Replacements in an antibody Fv modelled against an enterococcal Ig domain protein

The antibody covered a patch of strands and adjoining loops on a bacterial Ig domain-containing protein from Enterococcus, where aromatic and aliphatic side chains lay among charged ones. All structures and changes in binding were computed, and none was checked by experiment.

Target sequence: MKYKRNIKMKEYTLGKDTHVSGELLGDIKTIRLEVDGELKRGSTLEFTDKTAFNYYAIDKIKNKHSKVYMVAFDDNDQYVLKRRVKIK

Starting Fv: VH: EVKLVESGGGLVQPGGSLTLSCATSGFDFDERSMYWVRQTPEKRLEWVAYITSDGDLKYYSDAVKGRFTISRDNAKNTLFLQMSRLKSEDTAVYYCARKEGTPLEYWGQGTSVTVSS VL: DVVMTQTPLSLPVSLGDQASISCRSSQSRDDDDEPSEVHWYLQKPGQSPKLLIYKTHNRASGVPDRFSGSGSGTDFTLKISRVEAEDLGVYFCSQESKFPRITFGGGTKLEIK

This is the structural model for those sequences.
């Protein structure tokens, strides 16, 4: 594994963006958005050491005051980490 | 008004089985993840199990993994905990609970499980 | 696993006293964006736990302002400025130690001398 597992994301602009976009580092199989403590549907990605992602989020991020995280899981469905989605 | 009502507790012998139910109302159950938490006779609180709103992910504490199964019926707004190969250390009051944001804000009144010969 | 150590186990007080309860977690969450936050619950005799303080500082609805929470990192404190009879019971702290695991402190019984 060349990369320590991580998530890097662009800011999400409410009212303009439809997707949260960024890169996954390391072996991450699935990402899920967490909105105000509630985990949403997952998106399964093909494994590489560095993977671009584009997660459809417009139906899940509805106001700028929500606490939103992108949550990563490994190929055994085990939690890896989460990162705050910056909303403007 | 959010309501969580557990049922199905009782006295059972070691090695036995029991299924707990949690009837829910007052919120969109199919949009919410759910928890089972138990309180031992020593009054310690222990997380038992978790299930996502769609039922796709299920997680268990190490103490119950392989013996307990969490499930849900979203059409009936009901959460379940199927317990098998019960041990004396499973004796507890079992609560279903739901987060609001990050804390467990909603708790049922609990159902008592006693594992004794 | 994360251990939540709660002190004291028993806290006898007189009505009107200040009370202070400590909660320590065995680990920090440095590699996550999730803040190091705890929640506090009060369980009165014969009742299920009820949320008292969430996200370290915030009072739940209906909780009087004599209750306050503080802390960061691994050390967290609940204070009651003037204990009233309705405050008696067992207090628990909690933290989501590793998704979806919730770890509770061992409890602190607040009781009258």
């Amino acid at each position: 594994m060349k990369y320590k597992r991580n998530i890097k994301m662009k800011e999400y602009t409410l009212g303009k963006d439809t997707h949260v976009s960024g890169e996954l580092l390391g072996d991450i199989k699935t990402i899920r958005l967490e909105v105000d403590g509630e985990l949403k549907r997952g998106s399964t990605l093909e494994f590489t050491d560095k993977t671009a992602f584009n997660y459809y989020a417009i139906d899940k991020i509805k106001n700028k005051h929500s606490k939103v995280y992108m949550v990563a899981f490994d190929d055994n469905d085990q939690y890896v980490l989460k990162r705050r989605v910056k909303i403007k | 008004e959010v309501k969580l009502v557990e049922s199905g507790g009782g006295l059972v012998q070691p090695g036995g089985s029991l299924t707990l139910s949690c009837a829910t109302s007052g919120f969109d159950f199919d949009e919410r993840s759910m928890y089972w938490v138990r309180q031992t006779p020593e009054k310690r609180l222990e997380w038992v199990a978790y299930i996502t709103s769609d039922g796709d992910l299920k997680y268990y504490s190490d103490a119950v993994k392989g013996r307990f199964t969490i499930s849900r019926d979203n059409a009936k707004n009901t959460l379940f905990l199927q317990m098998s190969r019960l041990k004396s250390e499973d004796t507890a009051v079992y609560y279903c609970a739901r987060k609001e944001g990050t804390p467990l804000e909603y708790w049922g009144q609990g159902t008592s499980v006693t594992v004794s010969s | 696993d994360v251990v939540m150590t709660q002190t004291p186990l028993s806290l006898p007080v007189s009505l009107g006293d200040q009370a202070s309860i400590s909660c320590r977690s065995s680990q920090s969450r440095d590699d996550d964006d999730e803040p190091s936050e705890v929640h506090w619950y009060l369980q009165k005799p014969g009742q299920s736990p009820k949320l008292l303080i969430y996200k370290t500082h915030n009072r739940a609805s209906g909780v009087p302002d004599r209750f306050s929470g503080s802390g960061s990192g691994t050390d967290f404190t609940l204070k009651i400025s003037r204990v009233e009879a309705e405050d008696l019971g067992v207090y628990f702290c909690s933290q989501e130690s590793k998704f979806p695991r919730i770890t509770f402190g061992g409890g602190t019984k607040l009781e009258i001398k």

Residues were numbered sequentially along each chain, not by an antibody scheme. Each round was compared with the parent sequence, meaning the best design up to that point.

Round 1 combined heavy S33A with light F99H and was predicted to be strongly deleterious. Heavy Ser33 had hydrogen bonded to target Glu38 through both backbone and side chain, while light Phe99 in CDR-L3 had packed against target Leu39, Phe73 and Tyr79. The variant could not be placed reliably. Either the missing hydroxyl or the more polar ring may have been responsible.

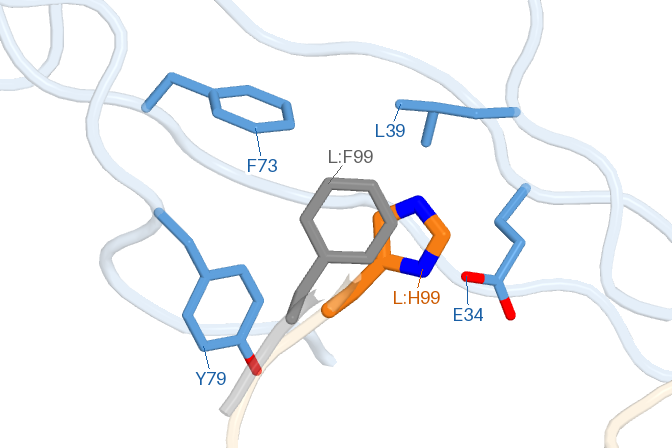
Light F99H, overlaid on the parent pose, near target Leu39, Phe73 and Tyr79, with the old side chain gray, the new one orange and target residues blue. Each close-up shows one of several predicted models, with close polar atoms joined by dashes; some don't hold up in repeat predictions, and the text doesn't count them.

In round 2, heavy R32K was expected to hurt. This CDR-H1 arginine had only grazed target Glu38, yet the lysine variant had no dependable pose. Positive charge alone was apparently insufficient, although so slight a contact did not explain why.

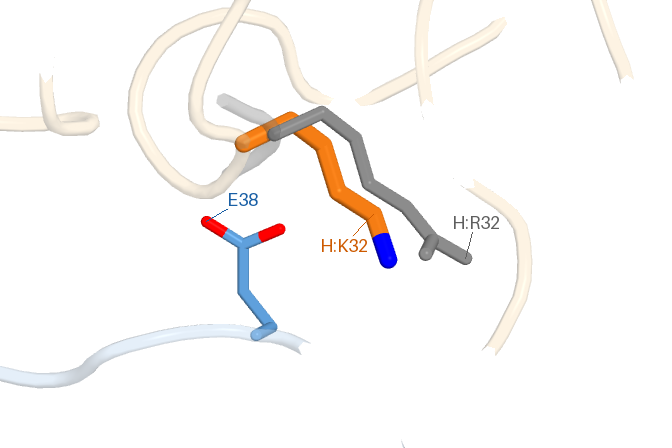
Heavy R32K beside target Glu38.

Heavy D28T/R32Y/E105A with light D33G gave a poorer predicted binder in round 3. Light Asp33 in CDR-L1 had packed against target Tyr69 and Arg84 and hydrogen bonded to the Arg84 backbone, whereas heavy Asp28 and Glu105 had no lasting contacts. Glycine removed that side chain, but the uncertain pose and accompanying replacements left the cause open.

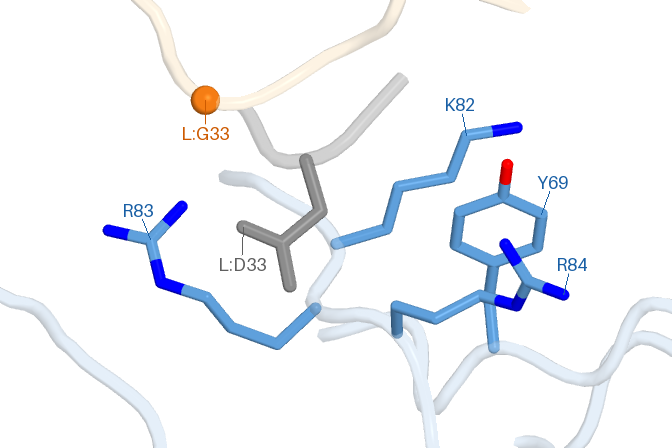
Light D33G, overlaid on the parent pose, near target Tyr69, Lys82 and Arg84.

The modelled interaction also weakened in round 4, with heavy K99A/G101P and light D33E/K55R. The two heavy positions, in CDR-H3, had brushed the target loop around Gly37. Light Asp33 was lengthened, and light Arg55 preserved a positive charge that had sat unfavorably near target Lys67. No reliable pose emerged to separate these effects.

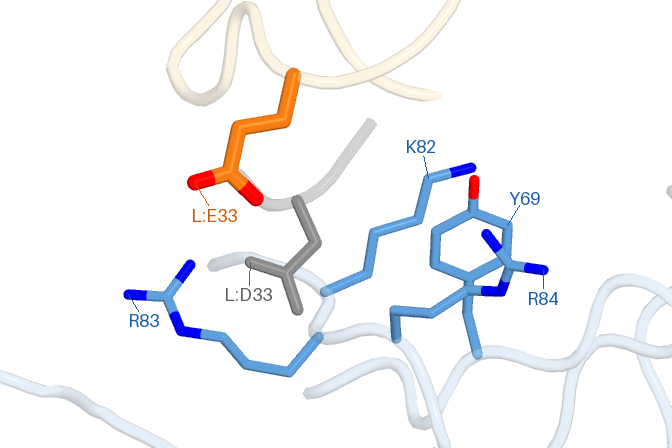
Light D33E, overlaid on the parent pose, near target Tyr69, Lys82 and Arg84.

Round 5, heavy R32K/D54N with light R29L/D32S, was expected to reduce affinity. Heavy Asp54 in CDR-H2 lost its charge at the fringe of target Arg32 and Arg41, while neither light position had held a steady contact. The pose was again uncertain, and R32K had already been unfavorable alone.

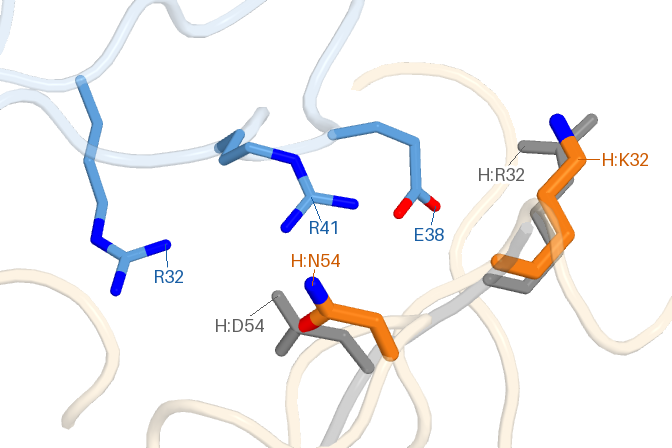
Heavy D54N and R32K near target Arg32, Glu38 and Arg41.

Heavy L57V with light D32S was predicted to be deleterious in round 6. Heavy Leu57 in CDR-H2 had rested against target Arg32, Phe73 and Asp77. Valine may have been too short to span them, though the variant lacked a trustworthy pose and carried a second replacement.

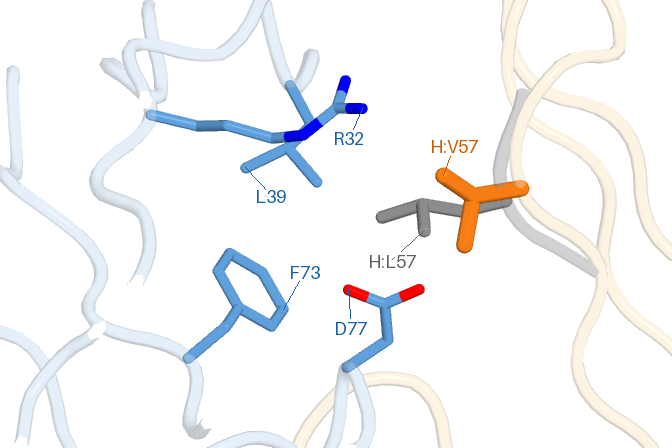
Heavy L57V, overlaid on the parent pose, near target Arg32, Phe73 and Asp77.

Round 7 introduced heavy Y59E, which weakened the modelled interaction. The CDR-H2 tyrosine had hydrogen bonded to the backbone of target Asp77. Glutamate cannot donate such a bond and would bring negative charge toward an acidic residue, plausibly explaining why no convincing pose was found.

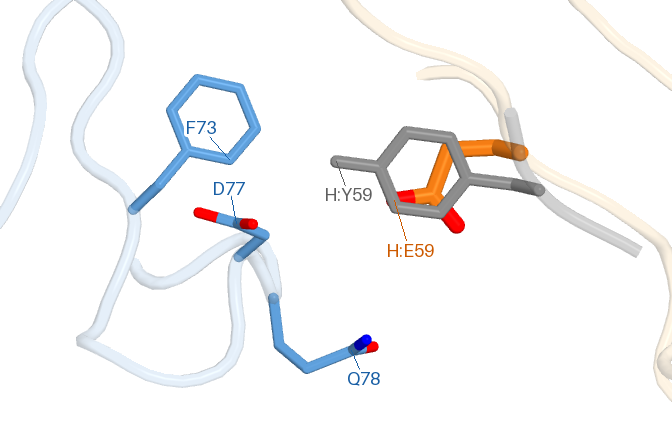
Heavy Y59E near target Phe73, Asp77 and Gln78.

In round 8, heavy G101L yielded a poorer predicted binder. The glycine had lightly touched target Asp36 and Gly37. With the new pose unresolved, crowding of that loop or lost CDR-H3 flexibility remained conjectures.

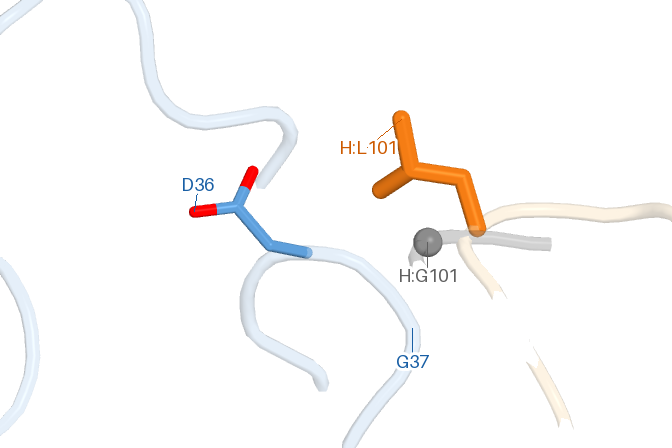
Heavy G101L beside target Asp36 and Gly37.

Light D32E/P100W, in round 9, was expected to enhance affinity. Neither original residue had engaged the target steadily. Light Trp100 now packed against target Tyr79, and light Glu32 just reached target Lys82. Heavy Lys99 gained a hydrogen bond to the target Gly37 backbone, light Glu34 packed on target Tyr69, and light Phe99 reached target Val71, although light Asp33 lost its packing on target Arg84. The added aromatic surface was a plausible contributor, but the two replacements were not separated. Both were carried forward.

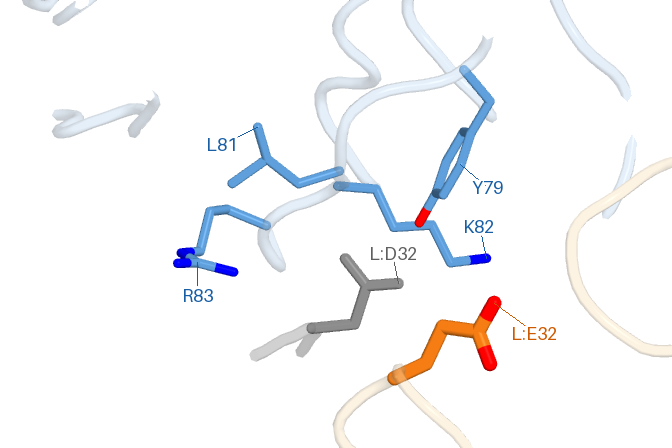
Light D32E near target Tyr79, Lys82 and Arg83.

The modelled interaction strengthened in round 10 with light K98R. Both side chains packed against target Tyr79, but the flat guanidinium group may have suited the ring better. Heavy Asp54 gained a hydrogen bond to the target Gly42 backbone, heavy Thr52 met target Arg32, and light Trp100 reached target Glu34, while light Phe99 withdrew from target Leu39, Val71 and Phe73. This variant became the parent sequence.

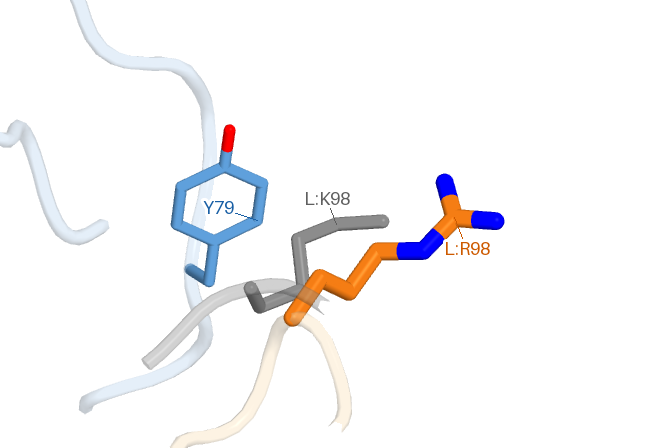
Light K98R beside target Tyr79.

Heavy D54G was expected to hurt in round 11. The aspartate had formed a salt bridge with target Arg32 besides its bond to target Gly42, and glycine kept neither. New salt bridges, from heavy Asp56 to target Arg32 and from heavy Arg32 to target Glu38, apparently did not compensate. Light Trp100 also lost contact with target Val71 and Phe73.

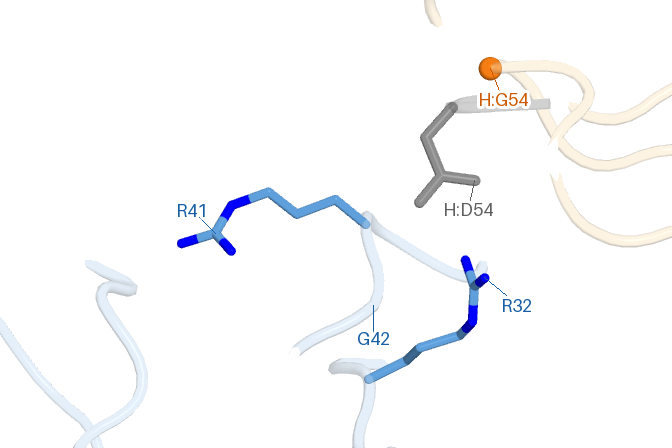
Heavy D54G near target Arg32, Arg41 and Gly42.

Round 12 paired heavy R32Y with light W100P and gave a much poorer predicted binder. The tryptophan had covered target Glu34, Leu39, Val71, Phe73 and Tyr79, none of which proline held. Heavy Tyr32 packed against target Glu38 and light Phe99 returned to target Leu39 and Phe73, but light Lys55 again approached the like charge of target Lys67. Losing the indole probably mattered, although R32Y may have shared the cost.

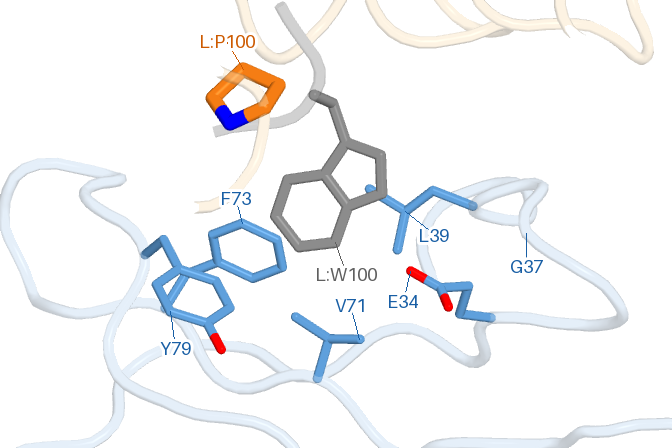
Light W100P near target Glu34, Leu39, Val71, Phe73 and Tyr79.

Light R98N, in round 13, was predicted to be deleterious. Asparagine still touched target Tyr79, but light Trp100 lost target Glu34, Leu39 and Val71 as light Phe99 regained Leu39 and Phe73. Since arginine had outperformed both lysine and asparagine, its long, flat-ended side chain may have helped position CDR-L3.

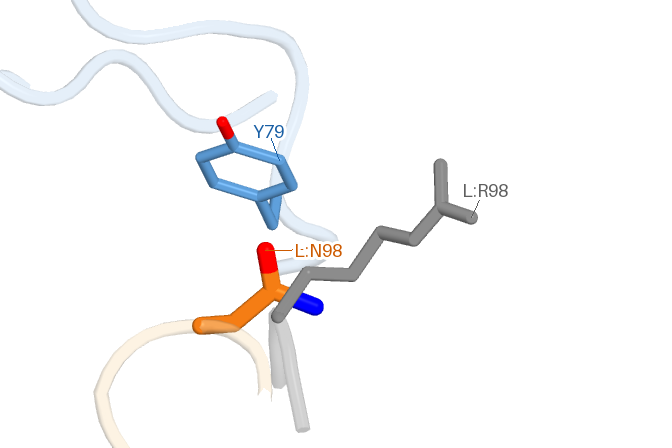
Light R98N beside target Tyr79.

Heavy G32 arose from the replacement R32G in round 14, which was expected to reduce affinity. Both residues made only marginal contact with target Glu38, so the contacts offered no explanation. Together with the lysine result, this suggested a role specific to arginine, perhaps in supporting CDR-H1.

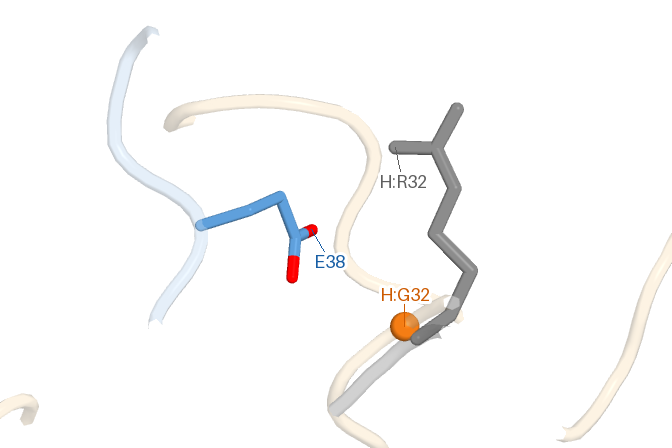
Heavy R32G beside target Glu38.

With heavy S33V/L57V and light P35A/F99K, round 15 weakened the modelled interaction sharply. Heavy Val33 packed on target Glu38 and Leu39 and kept the backbone bond to Glu38, but lost the side-chain bond. Heavy Val57 retained only target Phe73. Light Lys99 touched target Tyr79 as phenylalanine had, and light position 35 stayed out of contact. Heavy Asp54 and Tyr59 lost their bonds to the target backbone, losses that new contacts from heavy Asp30 and Arg32 seemingly could not offset.

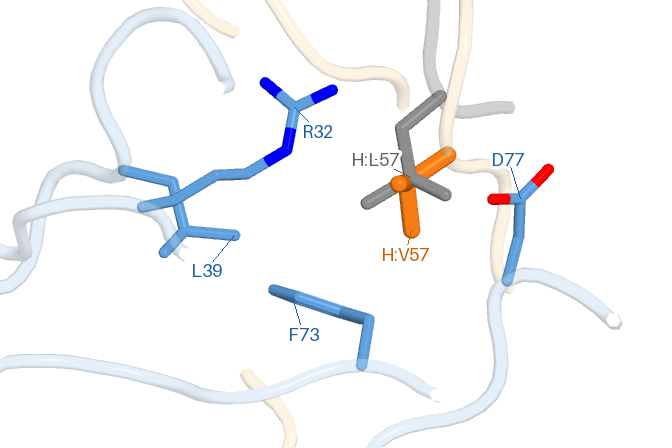
Heavy L57V near target Arg32, Leu39, Phe73 and Asp77.

In round 16, heavy T52S with light R29E/S97Q/I102Y was predicted to be beneficial. Serine loosened the contact with target Arg32, and none of the light positions engaged the target before or after, so any benefit was probably indirect. Heavy Tyr59 added a hydrogen bond to the target Tyr79 backbone. Light Phe99 shifted from target Tyr79 to Leu39 and Phe73, while light Trp100 left target Glu34 and Leu39. All four replacements entered the parent sequence, with none individually credited.

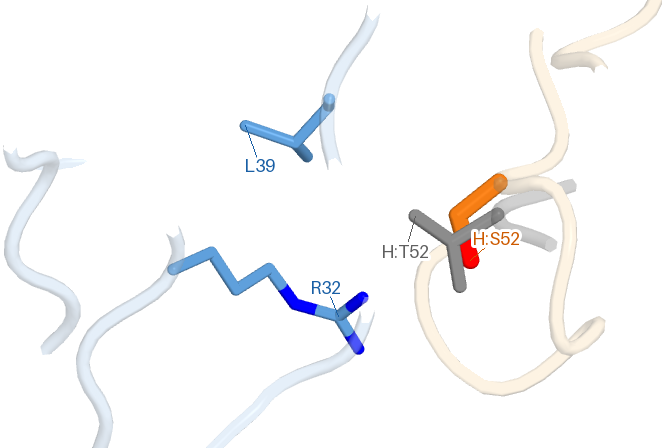
Heavy T52S near target Arg32 and Leu39.

Heavy E31D/R32A/D56S/L57I was expected to hurt substantially in round 17. Heavy positions 31 and 32 still only skimmed target Glu38. Heavy Ser56 hydrogen bonded to target Arg32, and light Glu37 formed a salt bridge with target Lys67, but heavy Ile57 lost target Arg32 while keeping Phe73 and Asp77. The altered branching, the lost acid at heavy position 56 and the removal of heavy Arg32 were all possible causes.

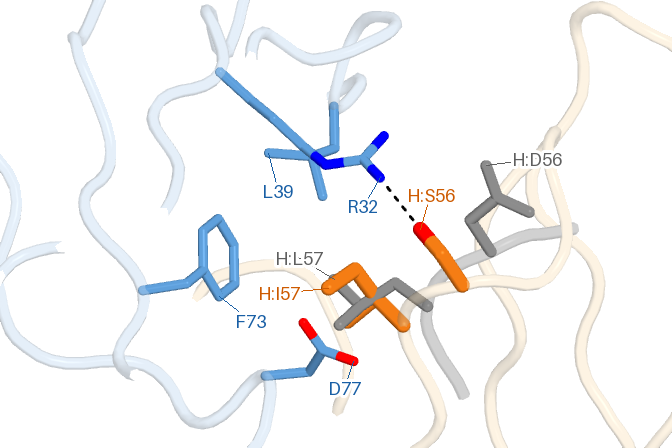
Heavy L57I and D56S near target Arg32, Phe73 and Asp77.

Round 18, light A60F, was predicted to be neutral. Neither side chain at this CDR-L2 position engaged the target, so the added ring apparently had nothing to pack against. The parent sequence was retained.

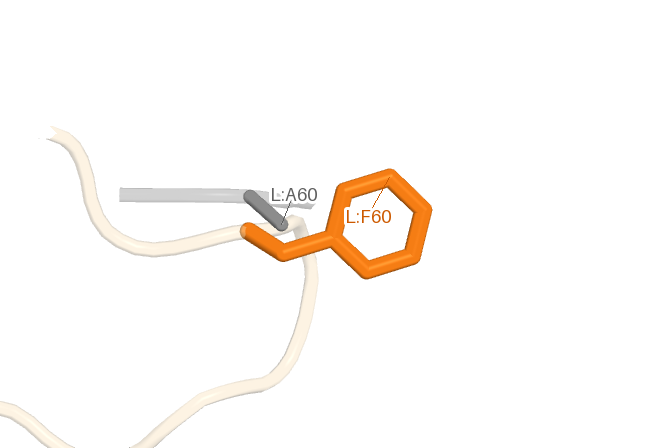
Light A60F, with no target residue close enough to be drawn.

The best design came from round 16 and carried heavy T52S and light R29E/D32E/S97Q/K98R/P100W/I102Y. It was a far better predicted binder than the starting Fv, and its interface was modelled with confidence.

Final Fv: VH: EVKLVESGGGLVQPGGSLTLSCATSGFDFDERSMYWVRQTPEKRLEWVAYISSDGDLKYYSDAVKGRFTISRDNAKNTLFLQMSRLKSEDTAVYYCARKEGTPLEYWGQGTSVTVSS VL: DVVMTQTPLSLPVSLGDQASISCRSSQSEDDEDEPSEVHWYLQKPGQSPKLLIYKTHNRASGVPDRFSGSGSGTDFTLKISRVEAEDLGVYFCSQEQRFWRYTFGGGTKLEIK

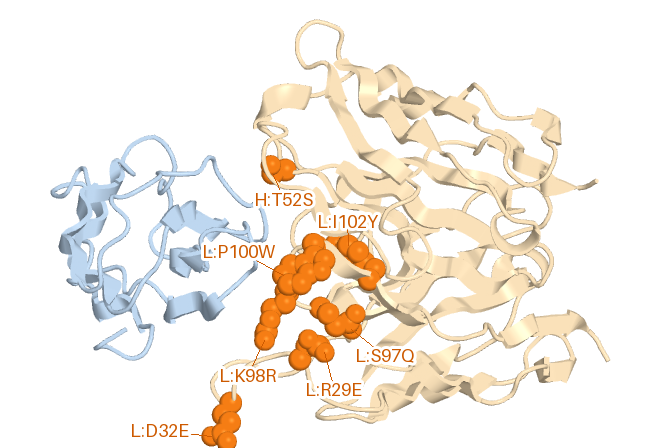
The final complex, with the target pale blue, the binder pale orange and side chains that differ from the start as orange spheres.

Overall, the predictions favored large side chains over the target's hydrophobic patch: light Arg98 and Trp100 against Tyr79, light Phe99 against Leu39 and Phe73, and heavy Leu57 across Arg32, Phe73 and Asp77. Around this core they favored matched polar groups, with acidic heavy Asp54 at target Arg32, the heavy Ser33 hydroxyl at target Glu38, heavy Tyr59 at the target Asp77 and Tyr79 backbone, heavy Lys99 at the target Gly37 backbone, and light Glu34 at target Tyr69.

Single replacements argued against removing the heavy Asp54 side chain, placing an acid at heavy position 59 or shortening light Arg98. They also favored keeping heavy Arg32 and Gly101 despite their sparse contacts. The case against β-branched residues at heavy position 57, or against changing heavy Ser33, light Phe99 or light Trp100, was less direct because it rested on combined replacements.